Q: The target is a CHP02436-containing protein from Cyanobacteriota: MNQQQHITDRTFNFAVRIVNLCKILDEKPGVGRVLYKQLIRSGTSIGANVEESQSAQSKADFVSKLQIALKEAKETKYWLRILVTTSIVEEHKLLPLITENEEIIKVLAAIVVKTKQNQSS

The starting design is a 64-residue minibinder: EEEEEEEELRELHEEYAEEAVDAVFAEAAENGESPDDPSIFQKIFNGADEVFEKVDEIRAERRR

Folding the sequences together gives this model.
């Protein structure tokens, strides 16, 4: 009953999975070692900004932090798609991470859109 | 087939999240709460958590 999976927990766990993926990419020479630096930055920034939004003292601050998180989530999706498309990582290994990434994007986008729509009410 | 199911599940995340946020602000308006009150942001996050759980359950039922 009192089990809660906060969005901060979801985005934190996502960041951990991104870091673990990047550790693997760092072990091998090649373009994956270059690409992971972009992926780790964007993938860990999602949860960092969601965490910061929990301390927001205004709707504008709340929306601003979540918009950044949303932007970072979309960038992360781009890097993951590159890794799959170029076969640097097998699709089956990345599919769960890509699925979670897209779900996070949808939830964040809805929150931002609807919160902005209620700014003047 | 699987791609279509996953797209539907992603859209359900969006639809349920939009409904959850709307409900939070409607409740706040009924109670006379400021839409800038930080307590509303926590309620939005709680709603988002429930969306993830709800869609995860739907996914599990469809994979049976």

Where do they meet?

A: Two binder helices lie across a mostly helical site. The target offers nonpolar I7, F62, V107 and I111, along with charged R10, E102, E103, K106 and K114. All structures and binding effects here are computed predictions, not laboratory measurements. Each candidate carries swaps made on the template, the best design so far.

Q: How does E11Q/E14W/F41W/F52I compare with the starting template in affinity?

A: It is predicted to fall far short. In the template, binder E11 and E14 form salt bridges with target K106, F41 rests against target F62, and F52 against target I7 and V107. The candidate cannot be placed reliably, so its contacts cannot reveal which swap is responsible.

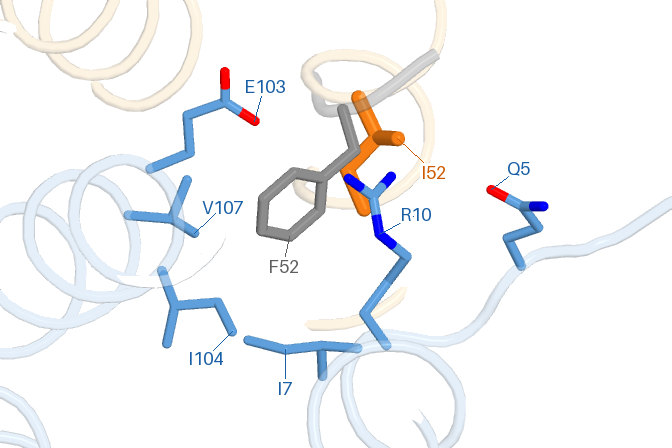
F52I overlaid on the template's pose near target I7, R10 and V107, with the old side chain gray, the new one orange and target residues blue. In every panel, a dashed line is a polar contact in that particular model; some don't hold up in repeat predictions, and the text doesn't count them.

Q: After R10Q/F41W/F45Y/R59D, how well does the binder bind?

A: Less well than before, by the prediction. Binder W41 and Y45 add hydrogen bonds to the target's A56 backbone and S53, but Q10 and D59 give up salt bridges to target E102 and E103. Those losses may outweigh the gains.

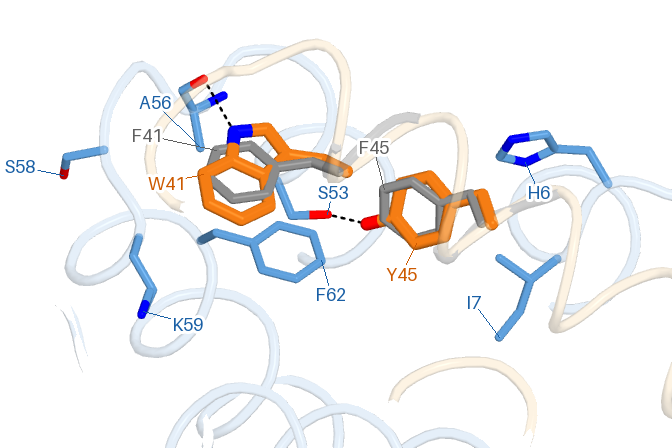
F45Y and F41W beside target S53, A56 and F62.

Q: Which way does binding move with H13Y/Q42N/F45T?

A: Sharply downward in the model. Binder Y13 gains a hydrogen bond to target E103, and N42 grazes target Q54. T45 hydrogen-bonds to that glutamine but loses the phenylalanine's contacts with target S53 and L66. Threonine may be too small here, though the swap is not isolated.

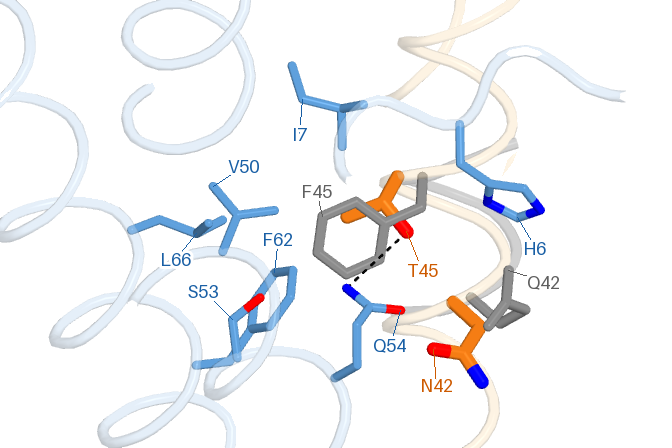
F45T and Q42N near target S53, Q54, F62 and L66.

Q: Does R10Y/F25N/F52E lose affinity?

A: Yes, a large loss is predicted, and no dependable bound arrangement emerges. The swaps remove binder R10's salt bridge to target E102 and replace the rings facing target T115 and I7. Putting a charge beside target I7 and V107 is plausibly costly.

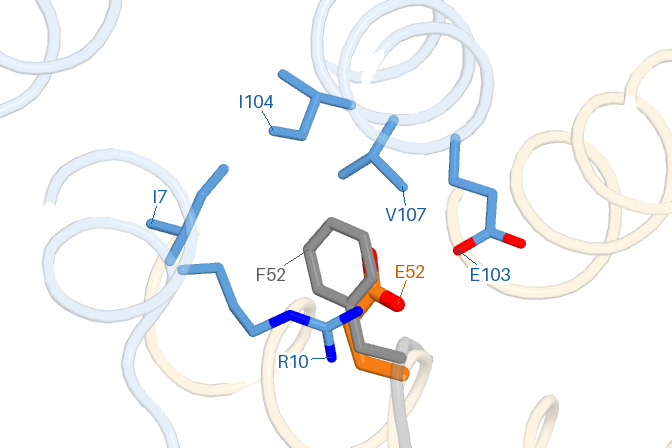
F52E overlaid on the template's pose near target I7, E103 and V107.

Q: How does F52I alone compare with the template?

A: Its predicted binding is far weaker. Isoleucine still meets target I7 and R10 but no longer reaches target E103, I104 or V107. Binder E11 and A17 also lose contacts. In this template, the ring appears to span two target helices and help seat the whole binder.

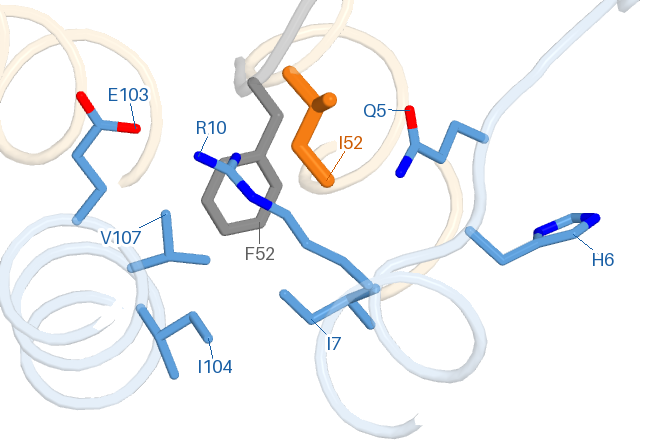
F52I among target I7, R10, E103, I104 and V107.

Q: How well does it bind after E6S/R10D/F25H/N46S?

A: Much less well, the model suggests. Binder D10 puts a negative charge beside target E102 and E103, probably turning attraction into repulsion. H25 hydrogen-bonds to target K59 but loses target T115. Both serines make little or no contact.

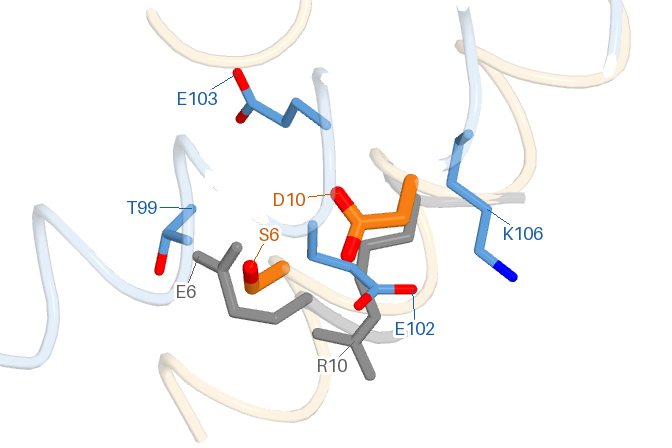
R10D and E6S near target T99, E102, E103 and K106.

Q: In which direction does E6Q/H13Y/A17T shift binding?

A: Upward: predicted binding improves, and this becomes the template. Binder Q6 removes a negative charge near target E103, Y13 hydrogen-bonds to that glutamate, and T17 reaches target A110 as well as V107. Each could help, although Y13 also appears in the much weaker candidate with F45T.

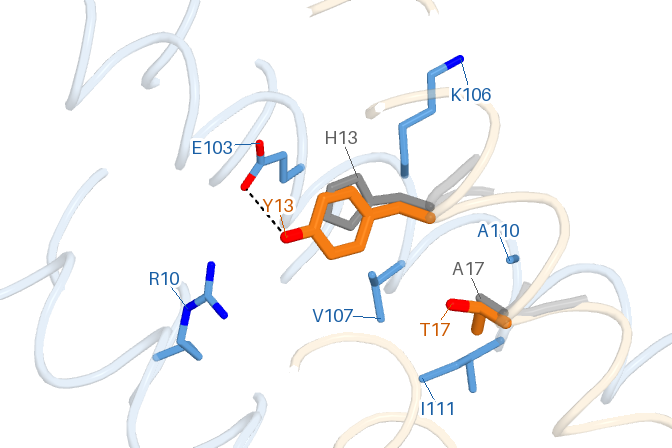
H13Y and A17T beside target E103, V107 and A110.

Q: Does R10L cost affinity?

A: No, a gain is predicted, and the swap is kept. Leucine gives up the salt bridge to target E102 but lies against target E102, E103 and K106. Charged side chains have nonpolar stems, which may suit leucine, and removing a positive charge near K106 may also help.

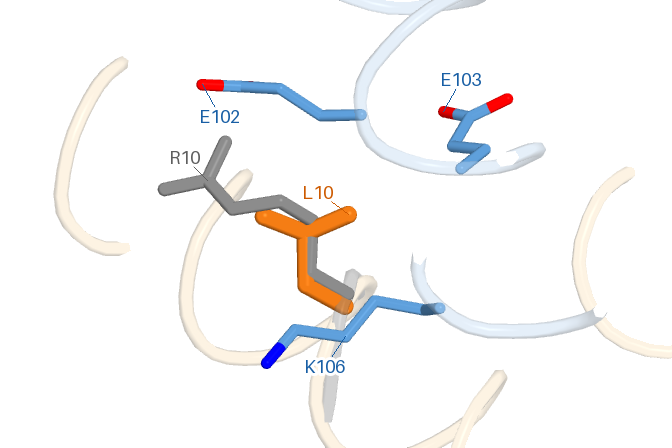
R10L beside target E102, E103 and K106.

Q: How does Y13R/V21Y/F45Y measure up against the template?

A: It falls far short in the prediction, with no trustworthy placement. Binder Y13 loses its ring beside target V107, and tyrosine may crowd the space V21 fills against target I111 and K114. The earlier F45Y candidate still finds a bound position, which casts some suspicion on the other swaps.

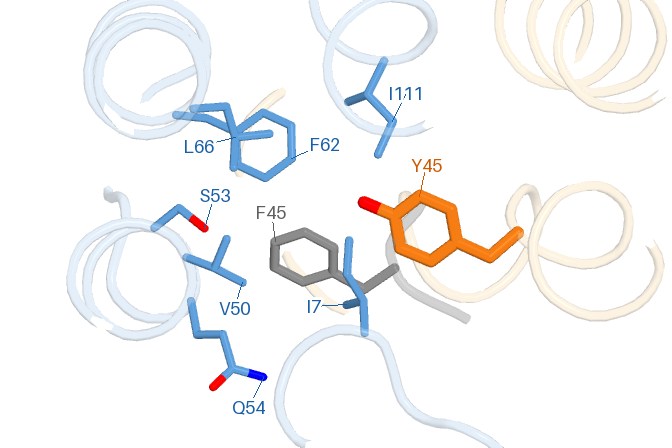
F45Y overlaid on the template's pose near target I7, S53 and F62.

Q: After A48V/D49N/R59K, how well does it bind?

A: About as well as before, by the model, so the template stays. Binder V48 sits more firmly against target I7 and I111. N49 keeps the hydrogen bond to the target's I7 backbone but drops the one to H6, while lysine preserves the salt bridge to target E103.

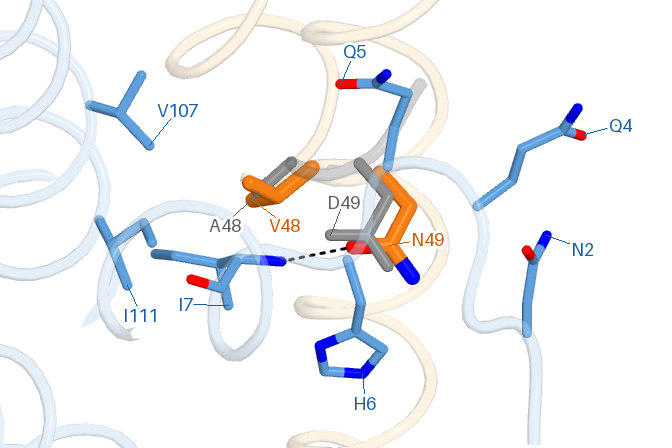
D49N and A48V near target H6, I7 and I111.

Q: Which way does E14T/D49N/F52I/D56E move binding?

A: Upward in the prediction, making this the template. Binder T14 gives up the salt bridge to target K106, N49 still bonds to the target's I7 backbone, and E56 keeps the salt bridge to target R10. I52 trades target V107 for Q5. Meanwhile, binder Q6 takes over Y13's hydrogen bond to target E103. The contacts do not clearly explain the gain, but the effect of F52I, so damaging alone on the starting design, seems to depend on the surrounding sequence.

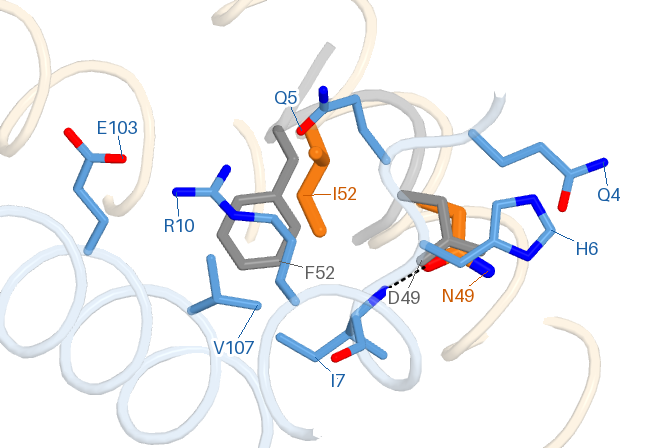
F52I and D49N beside target Q5, H6, I7 and R10.

Q: Is affinity lost with E1S/E30R/A48V?

A: No, it is expected to rise, and all three swaps carry forward. Binder V48 settles against target I111, though I44 loses that contact, and N49 gains a hydrogen bond to target H6. S1 and R30 make no lasting contact but reduce the binder's negative charge. A48V also appears in an earlier neutral candidate, so the cause is uncertain.

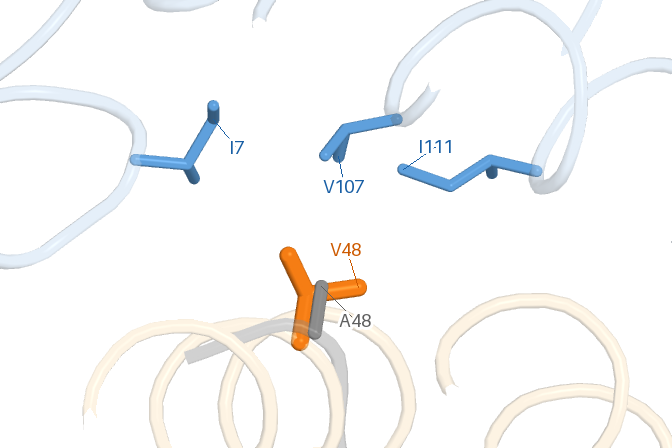
A48V near target I7, V107 and I111.

Q: How does Q42R/F45L/V48A/I52M compare with the template?

A: The two match closely in predicted affinity, and the template stands. Binder L45 keeps target Q54 and F62 but loses I7 and S53, while R42 and A48 only brush the target. M52 reaches target V107, perhaps compensating.

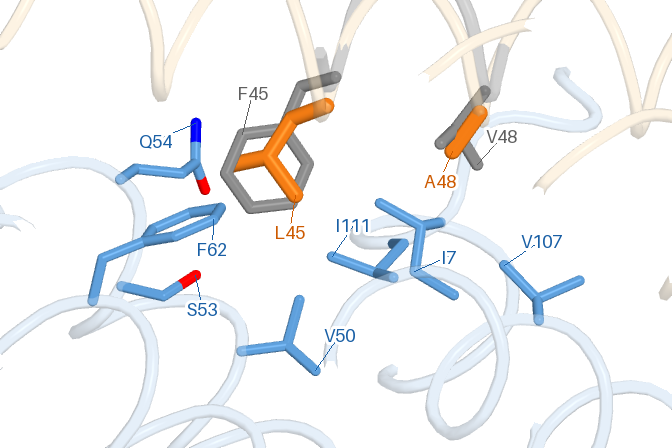
F45L and V48A near target Q54, F62 and I111.

Q: How well does it bind after Q6E/T17V/F45L?

A: The model expects little change, so nothing is kept. Binder V17 adds contact with target V107 and I111, but E6 trades a hydrogen bond to target E103 for a like-charge pairing, and L45 again covers less. These effects may cancel.

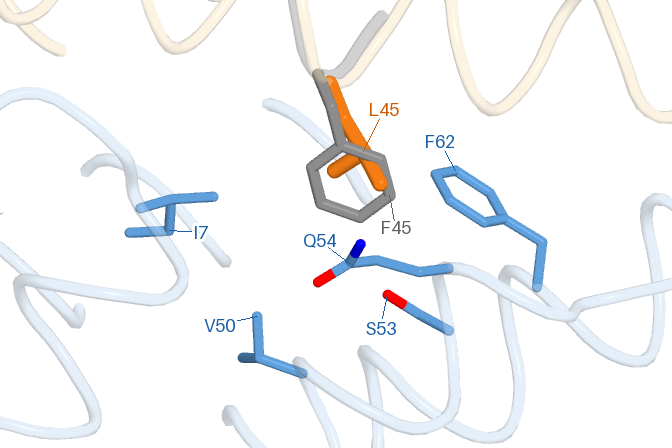
F45L among target I7, S53, Q54 and F62.

Q: What direction does binding take with L10D/T17M/F41I?

A: Steeply downward, as modelled. Binder D10 again brings negative charge to target E103. M17 adds target V107, but I41 loses target K59, and binder D36 loses its hydrogen bond to that residue's backbone. Both repulsion and the missing ring are plausible causes.

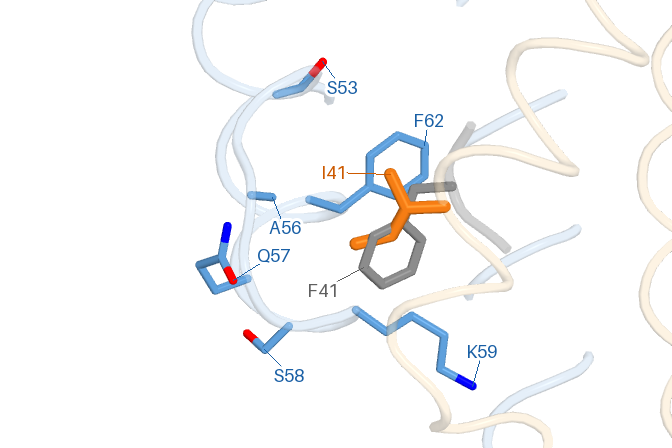
F41I beside target A56, S58, K59 and F62.

Q: Does F45H lose affinity?

A: No, predicted affinity is preserved, and the template keeps F45. Histidine loses target I7 but stays against target Q54 and F62 and hydrogen-bonds to S53. This partly polar pocket seems to accept a polar ring.

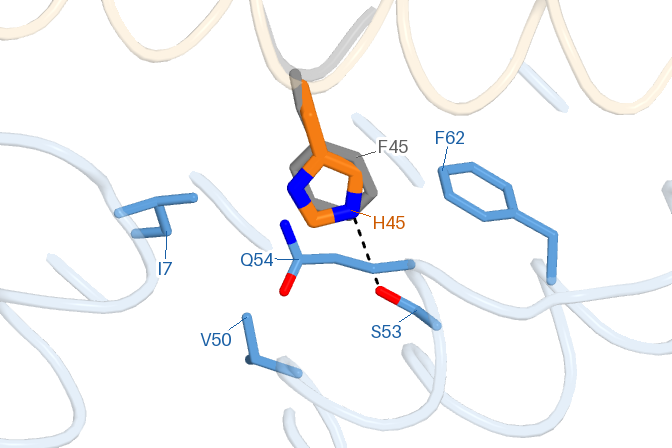
F45H near target S53, Q54 and F62.

Q: How does Q6E/L10A/T14R/A23L compare with the template?

A: It is predicted to match closely and is not adopted. Binder E6 loses the hydrogen bond to target E103, and A10 touches only target K106. Binder R14 leans on that lysine and E11 regains a salt bridge to it, possibly making up the difference. L23 has no stable target contact.

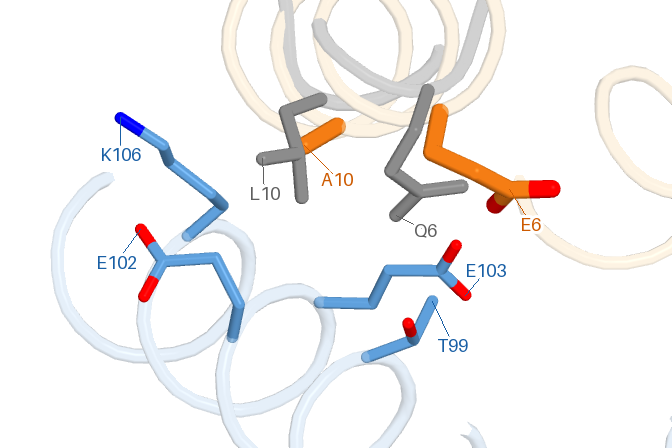
L10A and Q6E near target T99, E102, E103 and K106.

Q: Which design comes out best overall?

A: The one carrying E1S/E6Q/R10L/H13Y/E14T/A17T/E30R/A48V/D49N/F52I/D56E. It has a confidently modelled interface and is predicted to bind far better than the start.

Its sequence is: SEEEEQEELLELYTEYTEEAVDAVFAEAARNGESPDDPSIFQKIFNGVNEVIEKVEEIRAERRR

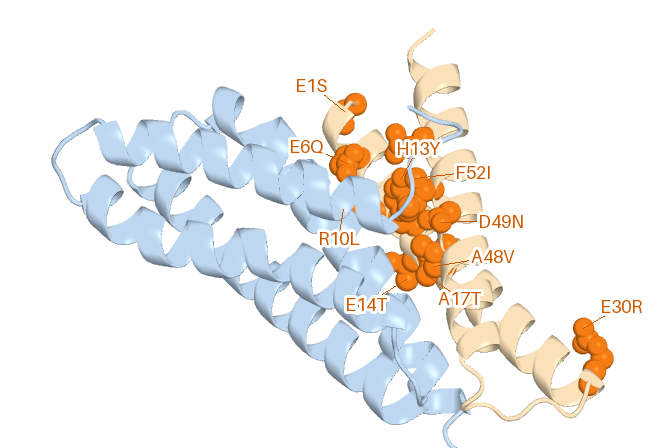
The final complex, with the target pale blue, the binder pale orange and side chains that differ from the start as orange spheres.

Q: What does this target want from a binder?

A: The predictions favor a nonpolar core with polar edges. On the binder's second helix, F41 and F45 meet target F62. Every candidate replacing F41 fares worse, though always with other swaps. Position 45 accepts histidine and, in combination, leucine, whereas threonine and tyrosine appear only in weaker candidates. Position 52 favors a hydrophobic side chain against target I7, with the choice depending on context. Aspartate or asparagine at 49 bonds to the target backbone, while an acid at 56 and a base at 59 pair with target R10 and E103.

On the first helix, the predictions favor leucine at 10, the only gain traced to a single swap, and Q6, Y13 and T17 as a group. Binder V21, D22 and F25 remain against the target stretch from I111 to N118. The models argue against acids at binder positions 10 and 52, and more tentatively against bulk at 21 or polar replacements at 25, although none of those swaps is tried alone.